# Interface edits in a minibinder against eIF4E

The target surface covered by the binder consisted of largely nonpolar helical faces, bordered by loops bearing charged side chains. It belonged to the translation initiation factor eIF4E from Pleosporales. All structures were computed, and each change in binding described here was predicted rather than measured.

Target sequence: MAGRFPALTTSNLPPATPQEKSATASPARGSAMLNSIFKSVRVPEFRHKWQFWAEKGVQPGSSSKSSAAEDYANRPKPLGEPIVSVKDFYQHFNNIPLEGLKMRDAIHLFHAGVKPVWEDPRNSRGGSYYFRVPKELAPQFWHEICLLAVGDVLQAAVETKRESFNDDICGISYSMRWNAVQILVWTRDADNEAGKERLLATIVDKISEELKPKNQKDYWYKPHIMHTDFQQDAAAPSAPKTTAPTAE

Starting binder, 69 residues: MKKLKKEIKKAFKGAKSQKEFYEAVEKFANEIDKEDKDGDIDKSSALSILAKAIVLKILESPKIFKKLF

Backbone model:
């Protein structure tokens, strides 16, 4: 069982949860309560559908000779079904054991239809806020940022009066690093300075006091195009040019 | 819709337990469904307002929801 969906273990990213991970106390209790409440009526739905994803990090010592099959295997993979409600959110969220993630592993929560990769057309002109969060605080930070995302609080902050441009929150990421977690908020338009300012202010205002960044070094914004790997990732096996206009 | 949003905010502010909160959610979900049958509201928009209010209540009152997650 564990080998078909790698479990959260000391050696590898667990993309799908094994049976033991569903034993965290919160998932069963929360799901039962939410199910009880929504039995007789339609469940309130978010404005957008969302999708969780898991991504394995590159293993230490991996060869530069990796095959296309290995590159494909390390791409982010969807976790479960799309999320449309608070009930769906907790049914998935409560079954993703963050404590088992290894270095460079990531969990993503994105708009359904947007892949958590730079090559997705909706990410090609984007960027991310990065929050460097101590490991002990990261699960709480992640929970709060997930709620702000699915509730469109982040979306409302980044939107401008430019209705012909889609000022979107594309998704958010929980990315394991050596001594910390990087939590990313992906925005569609890296040049939207007004939206970026309001987004940061909204995040800082809405998260719990103990989570608020204490030093400016603990958060920054980086356009995707500024990453040294951007052209390589955008040109993965299909190597498409990104100069053509895309629908926005 | 403004009236609905204000009523949800008032009810959620007064909810001090998981049970009171979930009872308020059920009340508004039922009211939305009833008003949709009568053609009085846009159900999709109303449910989205309710979903956002649920999220904000969880963020603002985490002690009420400590066993939810």
């Amino acid at each position: 069982m564990a080998g078909r969906f790698p479990a959260l273990t000391t050696s590898n990213l667990p993309p799908a949860t094994p049976q033991e991970k569903s034993a965290t106390a919160s998932p069963a209790r929360g799901s039962a309560m939410l199910n009880s409440i929504f039995k007789s009526v339609r469940v309130p739905e978010f404005r957008h559908k969302w999708q969780f994803w898991a991504e394995k990090g590159v293993q230490p010592g991996s060869s530069s000779k990796s095959s296309a099959a290995e590159d494909y295997a390390n791409r982010p993979k969807p976790l479960g079904e799309p999320i449309v409600s608070v009930k769906d959110f907790y049914q998935h969220f409560n079954n993703i054991p963050l404590e088992g993630l290894k270095m460079r592993d990531a969990i993503h929560l994105f708009h359904a239809g947007v892949k958590p990769v730079w090559e997705d057309p909706r990410n090609s002109r984007g960027g991310s806020y990065y929050f460097r969060v101590p490991k002990e605080l990261a699960p709480q930070f992640w929970h709060e940022i997930c709620l702000l995302a699915v509730g469109d609080v982040l979306q409302a902050a980044v939107e401008t009066k430019r209705e012909s441009f889609n000022d979107d929150i594309c998704g958010i990421s929980y990315s394991m690093r050596w001594n910390a977690v990087q939590i990313l908020v992906w925005t569609r338009d890296a040049d939207n300075e007004a939206g970026k300012e309001r987004l940061l202010a909204t995040i800082v205002d809405k998260i719990s006091e103990e989570l608020k960044p204490k030093n400016q070094k603990d958060y920054w914004y980086k356009p995707h195009i500024m990453h040294t790997d951007f052209q390589q990732d955008a040109a993965a096996p299909s190597a498409p040019k990104t100069t053509a206009p895309t629908a926005e | 819709m403004k009236k609905l949003k204000k009523e949800i905010k008032k009810a959620f502010k007064g909810a001090k337990s998981q049970k009171e909160f979930y009872e308020a959610v059920e009340k508004f979900a039922n009211e939305i469904d009833k008003e949709d049958k009568d053609g009085d509201i846009d159900k999709s928009s109303a449910l989205s307002i309710l979903a956002k209010a649920i999220v904000l209540k969880i963020l603002e009152s985490p002690k009420i929801f400590k066993k939810l997650f």

In each round, a script edited the best design so far, called the baseline, and the variant was compared with it. Every edit refers to a binder position.

## Helix 3 and its neighbours

Round 1 introduced S45D in helix 3, which was expected to hurt binding. Serine had made no stable contact, whereas aspartate formed a salt bridge with target R47. Farther along the helix, however, binder I54 and I58 lost their contacts with target V86 and L147, respectively. The new charge pair may not have repaid that nonpolar packing. The starting design remained the baseline.

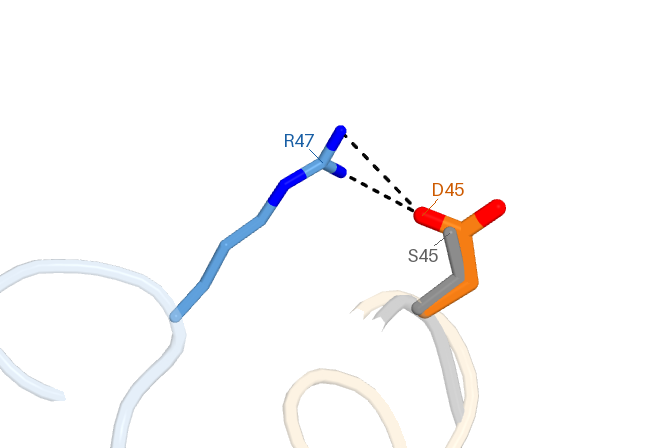
S45D near target R47, with the old binder laid onto the new pose, the old side chain in gray, the new in orange and the target in blue. In every panel, a dashed line is a polar contact in that particular model; some don't hold up in repeat predictions, and the text doesn't count them.

Round 2 combined A29M in helix 2 with F69Y at the C-terminus, and the pair was expected to help greatly. Methionine reached target R42, V43 and P44, where alanine had lacked a steady partner. Tyrosine kept phenylalanine's contacts with target Y90 and H143 and added F93. The pose shifted, bringing binder Y22 against target F38 and V41 and letting binder N30 hydrogen-bond to target R42. This comparison could not divide the credit between the edits, and both entered the baseline.

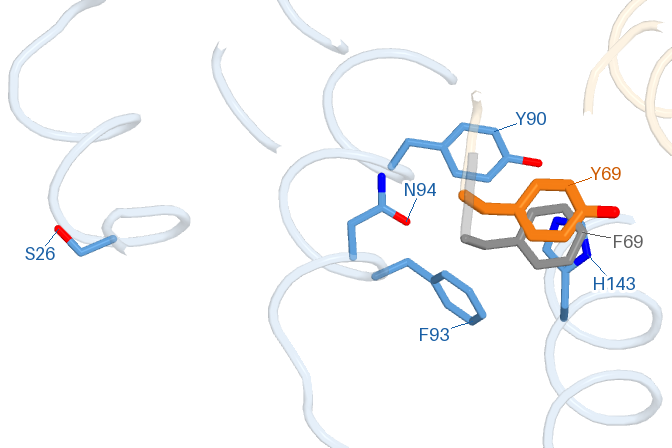
F69Y with target S26, Y90, F93, N94 and H143.

In round 3, L56R in helix 3 and L68P in helix 4 were expected to hurt severely. Binder L56 had rested against target V153, while L68 had met target L34, F38 and Y90 and made a backbone hydrogen bond to target N94. Neither replacement held a contact, and the pose moved. Arginine put a charge at a nonpolar contact, and proline can disrupt a helix, so either could have contributed. Both were discarded.

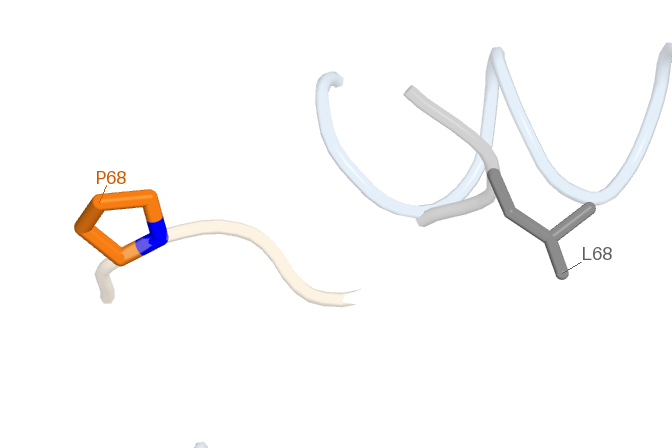
L68P, with the old binder laid onto the new pose and no target residue near enough to draw.

## Helix 3 against the target loops

K52H, in round 4, was expected to hurt and was not retained. Like lysine, histidine lay against target V153, and it added a hydrogen bond to the backbone of target G151. The contacts did not explain the decline.

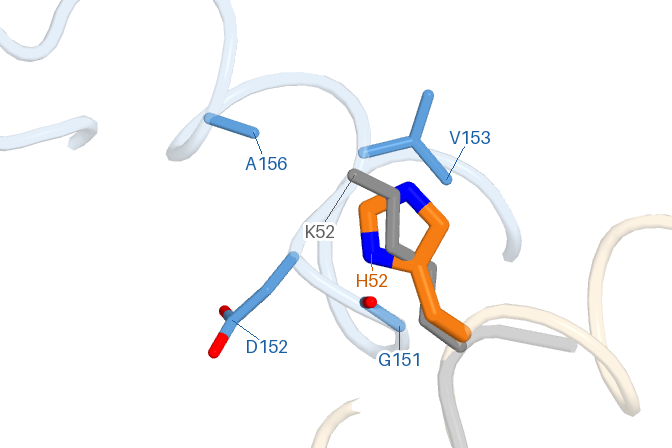
K52H beside target G151, D152, V153 and A156.

Round 5 tested N30M in helix 2 with S48E and A51G in helix 3, a combination expected to hurt. Methionine gave up asparagine's hydrogen bond to target R42. Glutamate turned a marginal contact with target R47 into a salt bridge, but also sat near the like charge of target D152. Glycine only grazed target P44, where alanine had fitted against P44 and F46. Each edit had a plausible cost, and the baseline stood.

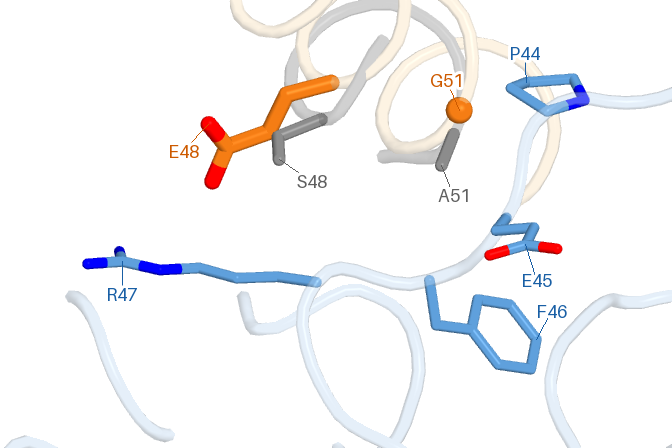
A51G and S48E with target P44, E45, F46 and R47.

The edit in round 6, K52Q, was expected to help. Glutamine preserved the contact with target V153 and added D152, while its backbone hydrogen-bonded to that of target G151. Target P44 exchanged its helix 3 partners for binder Y22 and V25, and binder E26 met target R42. A neutral, flexible side chain may have let the helices settle better than lysine or histidine had. Q52 was carried forward.

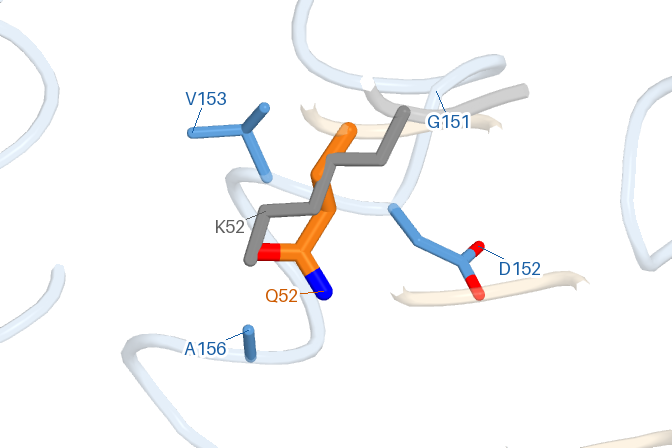
K52Q beside target G151, D152, V153 and A156.

## The nonpolar face and the binder's C-terminus

Round 7 paired Y22I in helix 2 with S44W in helix 3, and together they were expected to hurt substantially. Tyrosine had spanned target I37, F38, V41 and P44, of which isoleucine retained only I37 and V41. Tryptophan merely brushed target E45, much as serine had brushed target R47. Loss of the broad tyrosine ring was a likely cause, though it was not isolated. Neither edit was kept.

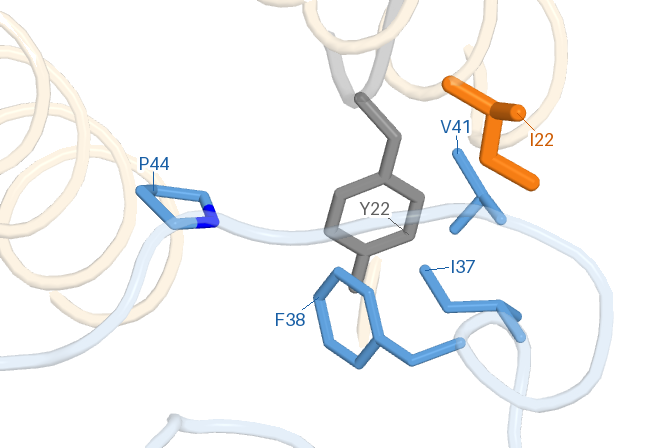
Y22I among target I37, F38, V41 and P44.

A51K, K67R and Y69E made up round 8 and were expected to hurt markedly. Binder A51 had sat against target F46 and G151; lysine instead met target P44 and E45, hydrogen-bonding to the E45 backbone. In helix 4, arginine lost the contact K67 had made with target M33. Glutamate gave up tyrosine's contacts with target Y90 and H143 and scarcely reached N94. The pose shifted and binder Y22 lost much of its packing, suggesting disruption well beyond the edited sites. The baseline was unchanged.

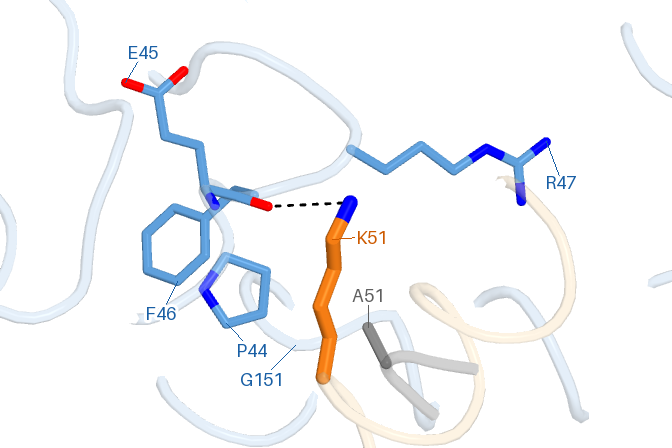
A51K with target P44, E45, F46, R47 and G151.

For round 9, V55L and L59F in helix 3 were combined with Y69E, and the set was expected to hurt greatly. In the baseline, V55 had contacted target L147 and G151, L59 target E144, L147 and L148, and Y69 target Y90 and H143. The variant could not be placed reliably, so its contacts were unknown. Crowding by the larger side chains and loss of the terminal ring were both possible explanations. The edits were dropped.

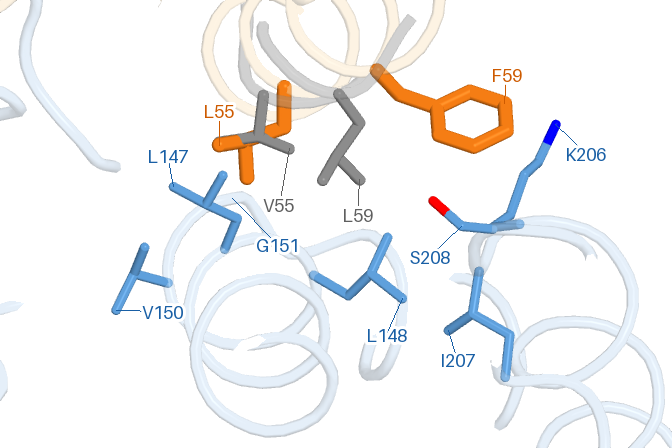
L59F and V55L laid onto the earlier design's pose, near target L147, L148, G151 and K206.

Round 10 made the reversion Y69F alone, which was expected to hurt. Both rings lay against target Y90 and H143. Elsewhere, target R47 gained a hydrogen bond from binder S44 and lost contact with binder L47. The comparison isolated a predicted preference for tyrosine, although the contacts did not show why its hydroxyl mattered. Y69 stayed.

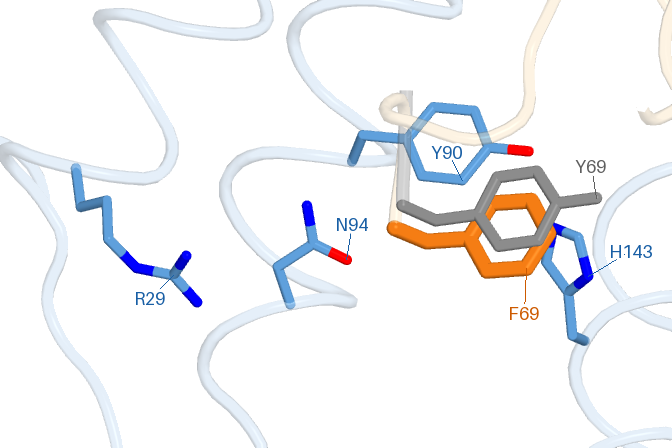
Y69F with target R29, Y90, N94 and H143.

## Helix 2 along the target's R42 loop

Round 11 brought M29H and E35L in helix 2 together with K67V in helix 4, and these were expected to help. Histidine kept methionine's contacts with target R42 and E45, lost P44 and added a hydrogen bond to the E45 backbone. Binder position 35 had no lasting contact before or after, while position 67 moved from target M33 to I37. Binder V25 also gained target R42, and binder S44 hydrogen-bonded to target R47. No single edit could be credited, and all three joined the baseline.

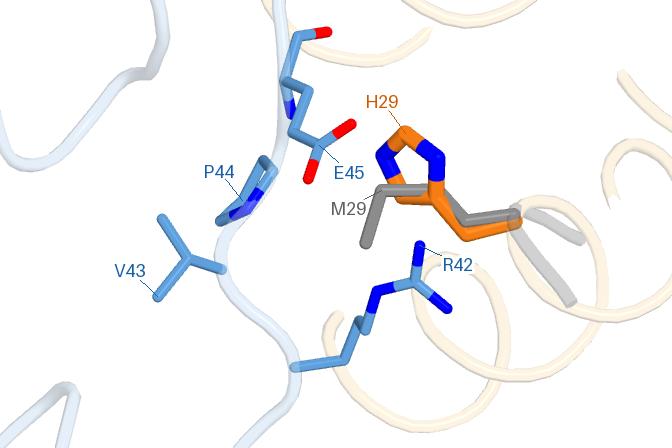
M29H along target R42, V43, P44 and E45.

H29L followed in round 12 and was expected to hurt. Leucine still touched target R42 but lost both the packing against target E45 and the hydrogen bond to its backbone. New contacts from binder Y22 and E26 apparently did not compensate. This suggested that histidine's polar ring served the exposed loop backbone better than a hydrocarbon could, and H29 was retained.

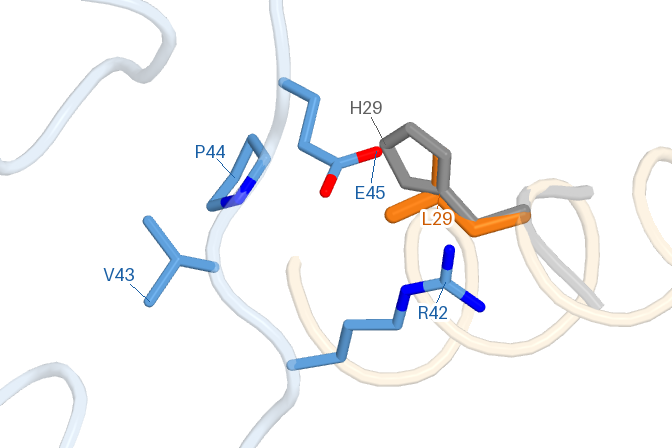
H29L along target R42, V43, P44 and E45.

In round 13, V25I in helix 2 and S45Y in helix 3 were expected to hurt considerably. Isoleucine kept valine's contact with target P44 but lost R42, and tyrosine, like serine, only skimmed target R47. Binder E26 also parted from target R42, and binder H29 lost its hydrogen bond. Added bulk at either site may have unsettled the fit along the loop. Neither edit was adopted.

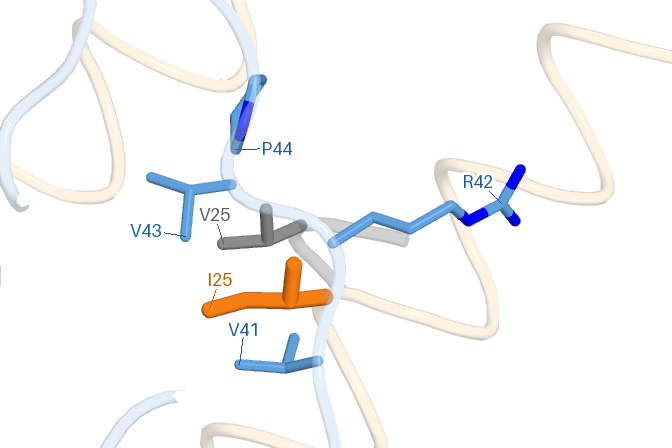
V25I near target V41, R42, V43 and P44.

Round 14 tested N30D, which was expected to leave binding essentially unchanged. A salt bridge to target R42 replaced the hydrogen bond to the same residue. Binder D33 already paired with that arginine, so further negative charge may have offered little. The baseline kept N30.

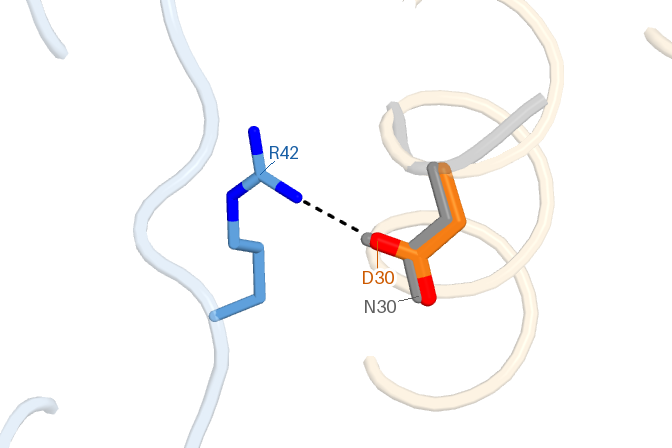
N30D facing target R42.

## Contacts across helices 2 and 3

Together, H29I, S45D and Y69F were expected to hurt severely in round 15. Isoleucine contacted target R42 and P44 but lacked histidine's bond to the target E45 backbone. Aspartate formed a salt bridge with target R47, which serine had hardly reached, and phenylalanine kept target Y90 and H143. As the pose shifted, binder V25 and E26 lost target R42. The outcome agreed with the earlier single edits at these positions, and the variant was set aside.

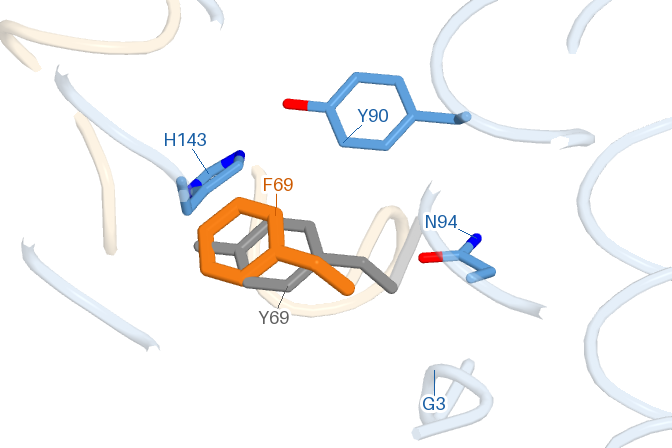
Y69F near target G3, Y90, N94 and H143, with the old binder laid onto the new pose.

Round 16 joined D33E in helix 2 to Q52G in helix 3, a pairing expected to hurt greatly. Glutamate preserved the salt bridge with target R42. Glycine lost glutamine's contacts with target D152 and V153, along with the backbone hydrogen bond to G151. The binder shifted, and its Y22 and V25 lost some of their packing. Glycine's missing side chain and weak helix preference offered an explanation, but D33E could not be excluded. The baseline held.

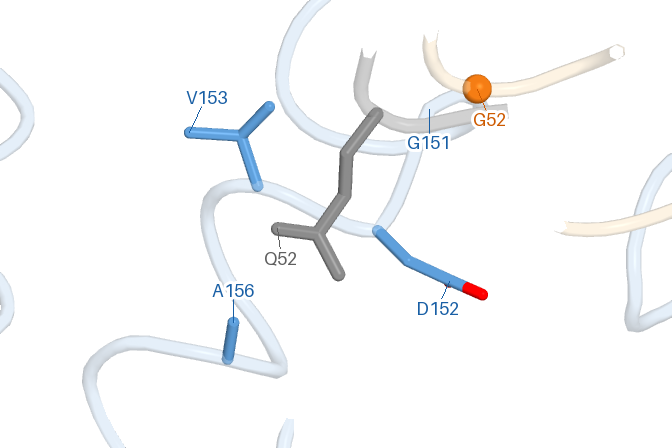
Q52G beside target G151, D152, V153 and A156.

Y22N in helix 2 and I54K in helix 3, tried in round 17, were expected to hurt by a large margin. Asparagine kept none of tyrosine's contacts with target F38, V41 and P44. Lysine traded isoleucine's contact with target P44 for one with V86 and a salt bridge to E45. In the altered pose, binder V25 and E26 also lost loop contacts. The new charge pair seemingly could not offset the lost packing, and neither edit was kept.

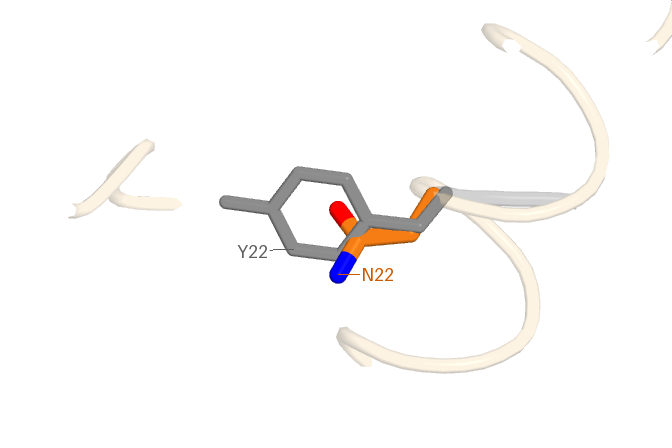
Y22N, with the old binder laid onto the new pose and no target residue close enough to show.

## The interface as a whole

The best design was that of round 11, with predicted binding far better than at the start. Its net edits were A29H, E35L, K52Q, K67V and F69Y.

Final binder: MKKLKKEIKKAFKGAKSQKEFYEAVEKFHNEIDKLDKDGDIDKSSALSILAQAIVLKILESPKIFKVLY

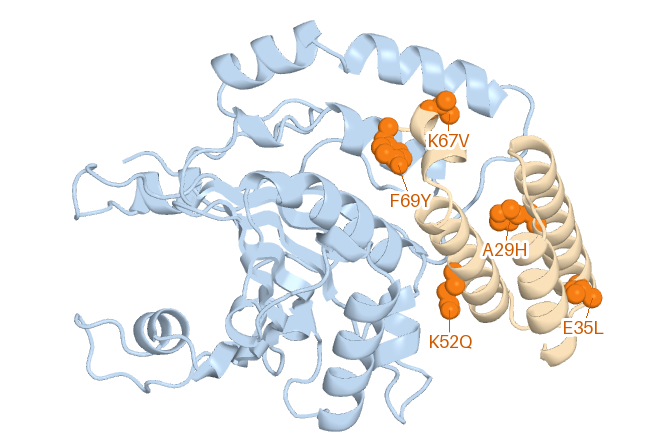
The final complex, with the target in pale blue, the binder in pale orange and side chains differing from the start as orange spheres.

The predictions favored a nonpolar centre flanked by aromatic rings. Binder Y22 covered target F38, V41 and P44, while binder L68 and Y69 met the patch around target Y90, with tyrosine preferred to phenylalanine at the terminus. Helix 3 supplied a small A51 and aliphatic residues at 54, 55, 56, 58 and 59, facing target residues including F46, V86, L147 and V153. Except at Y69, support for these choices came from contacts or combined edits.

Along the target loops, the predictions favored polar residues that both packed and hydrogen-bonded to backbone: histidine at binder position 29 beside target E45, and glutamine at 52 beside target G151. Binder V25, N30 and D33 engaged target R42, and small serines lined target R47. The predictions went against variants that removed the aromatic rings, placed glycine or proline at helical contacts, enlarged V25, V55 or L59, or put charges in place of nonpolar packing. New salt bridges to target R42, E45 or R47 never accompanied a predicted gain.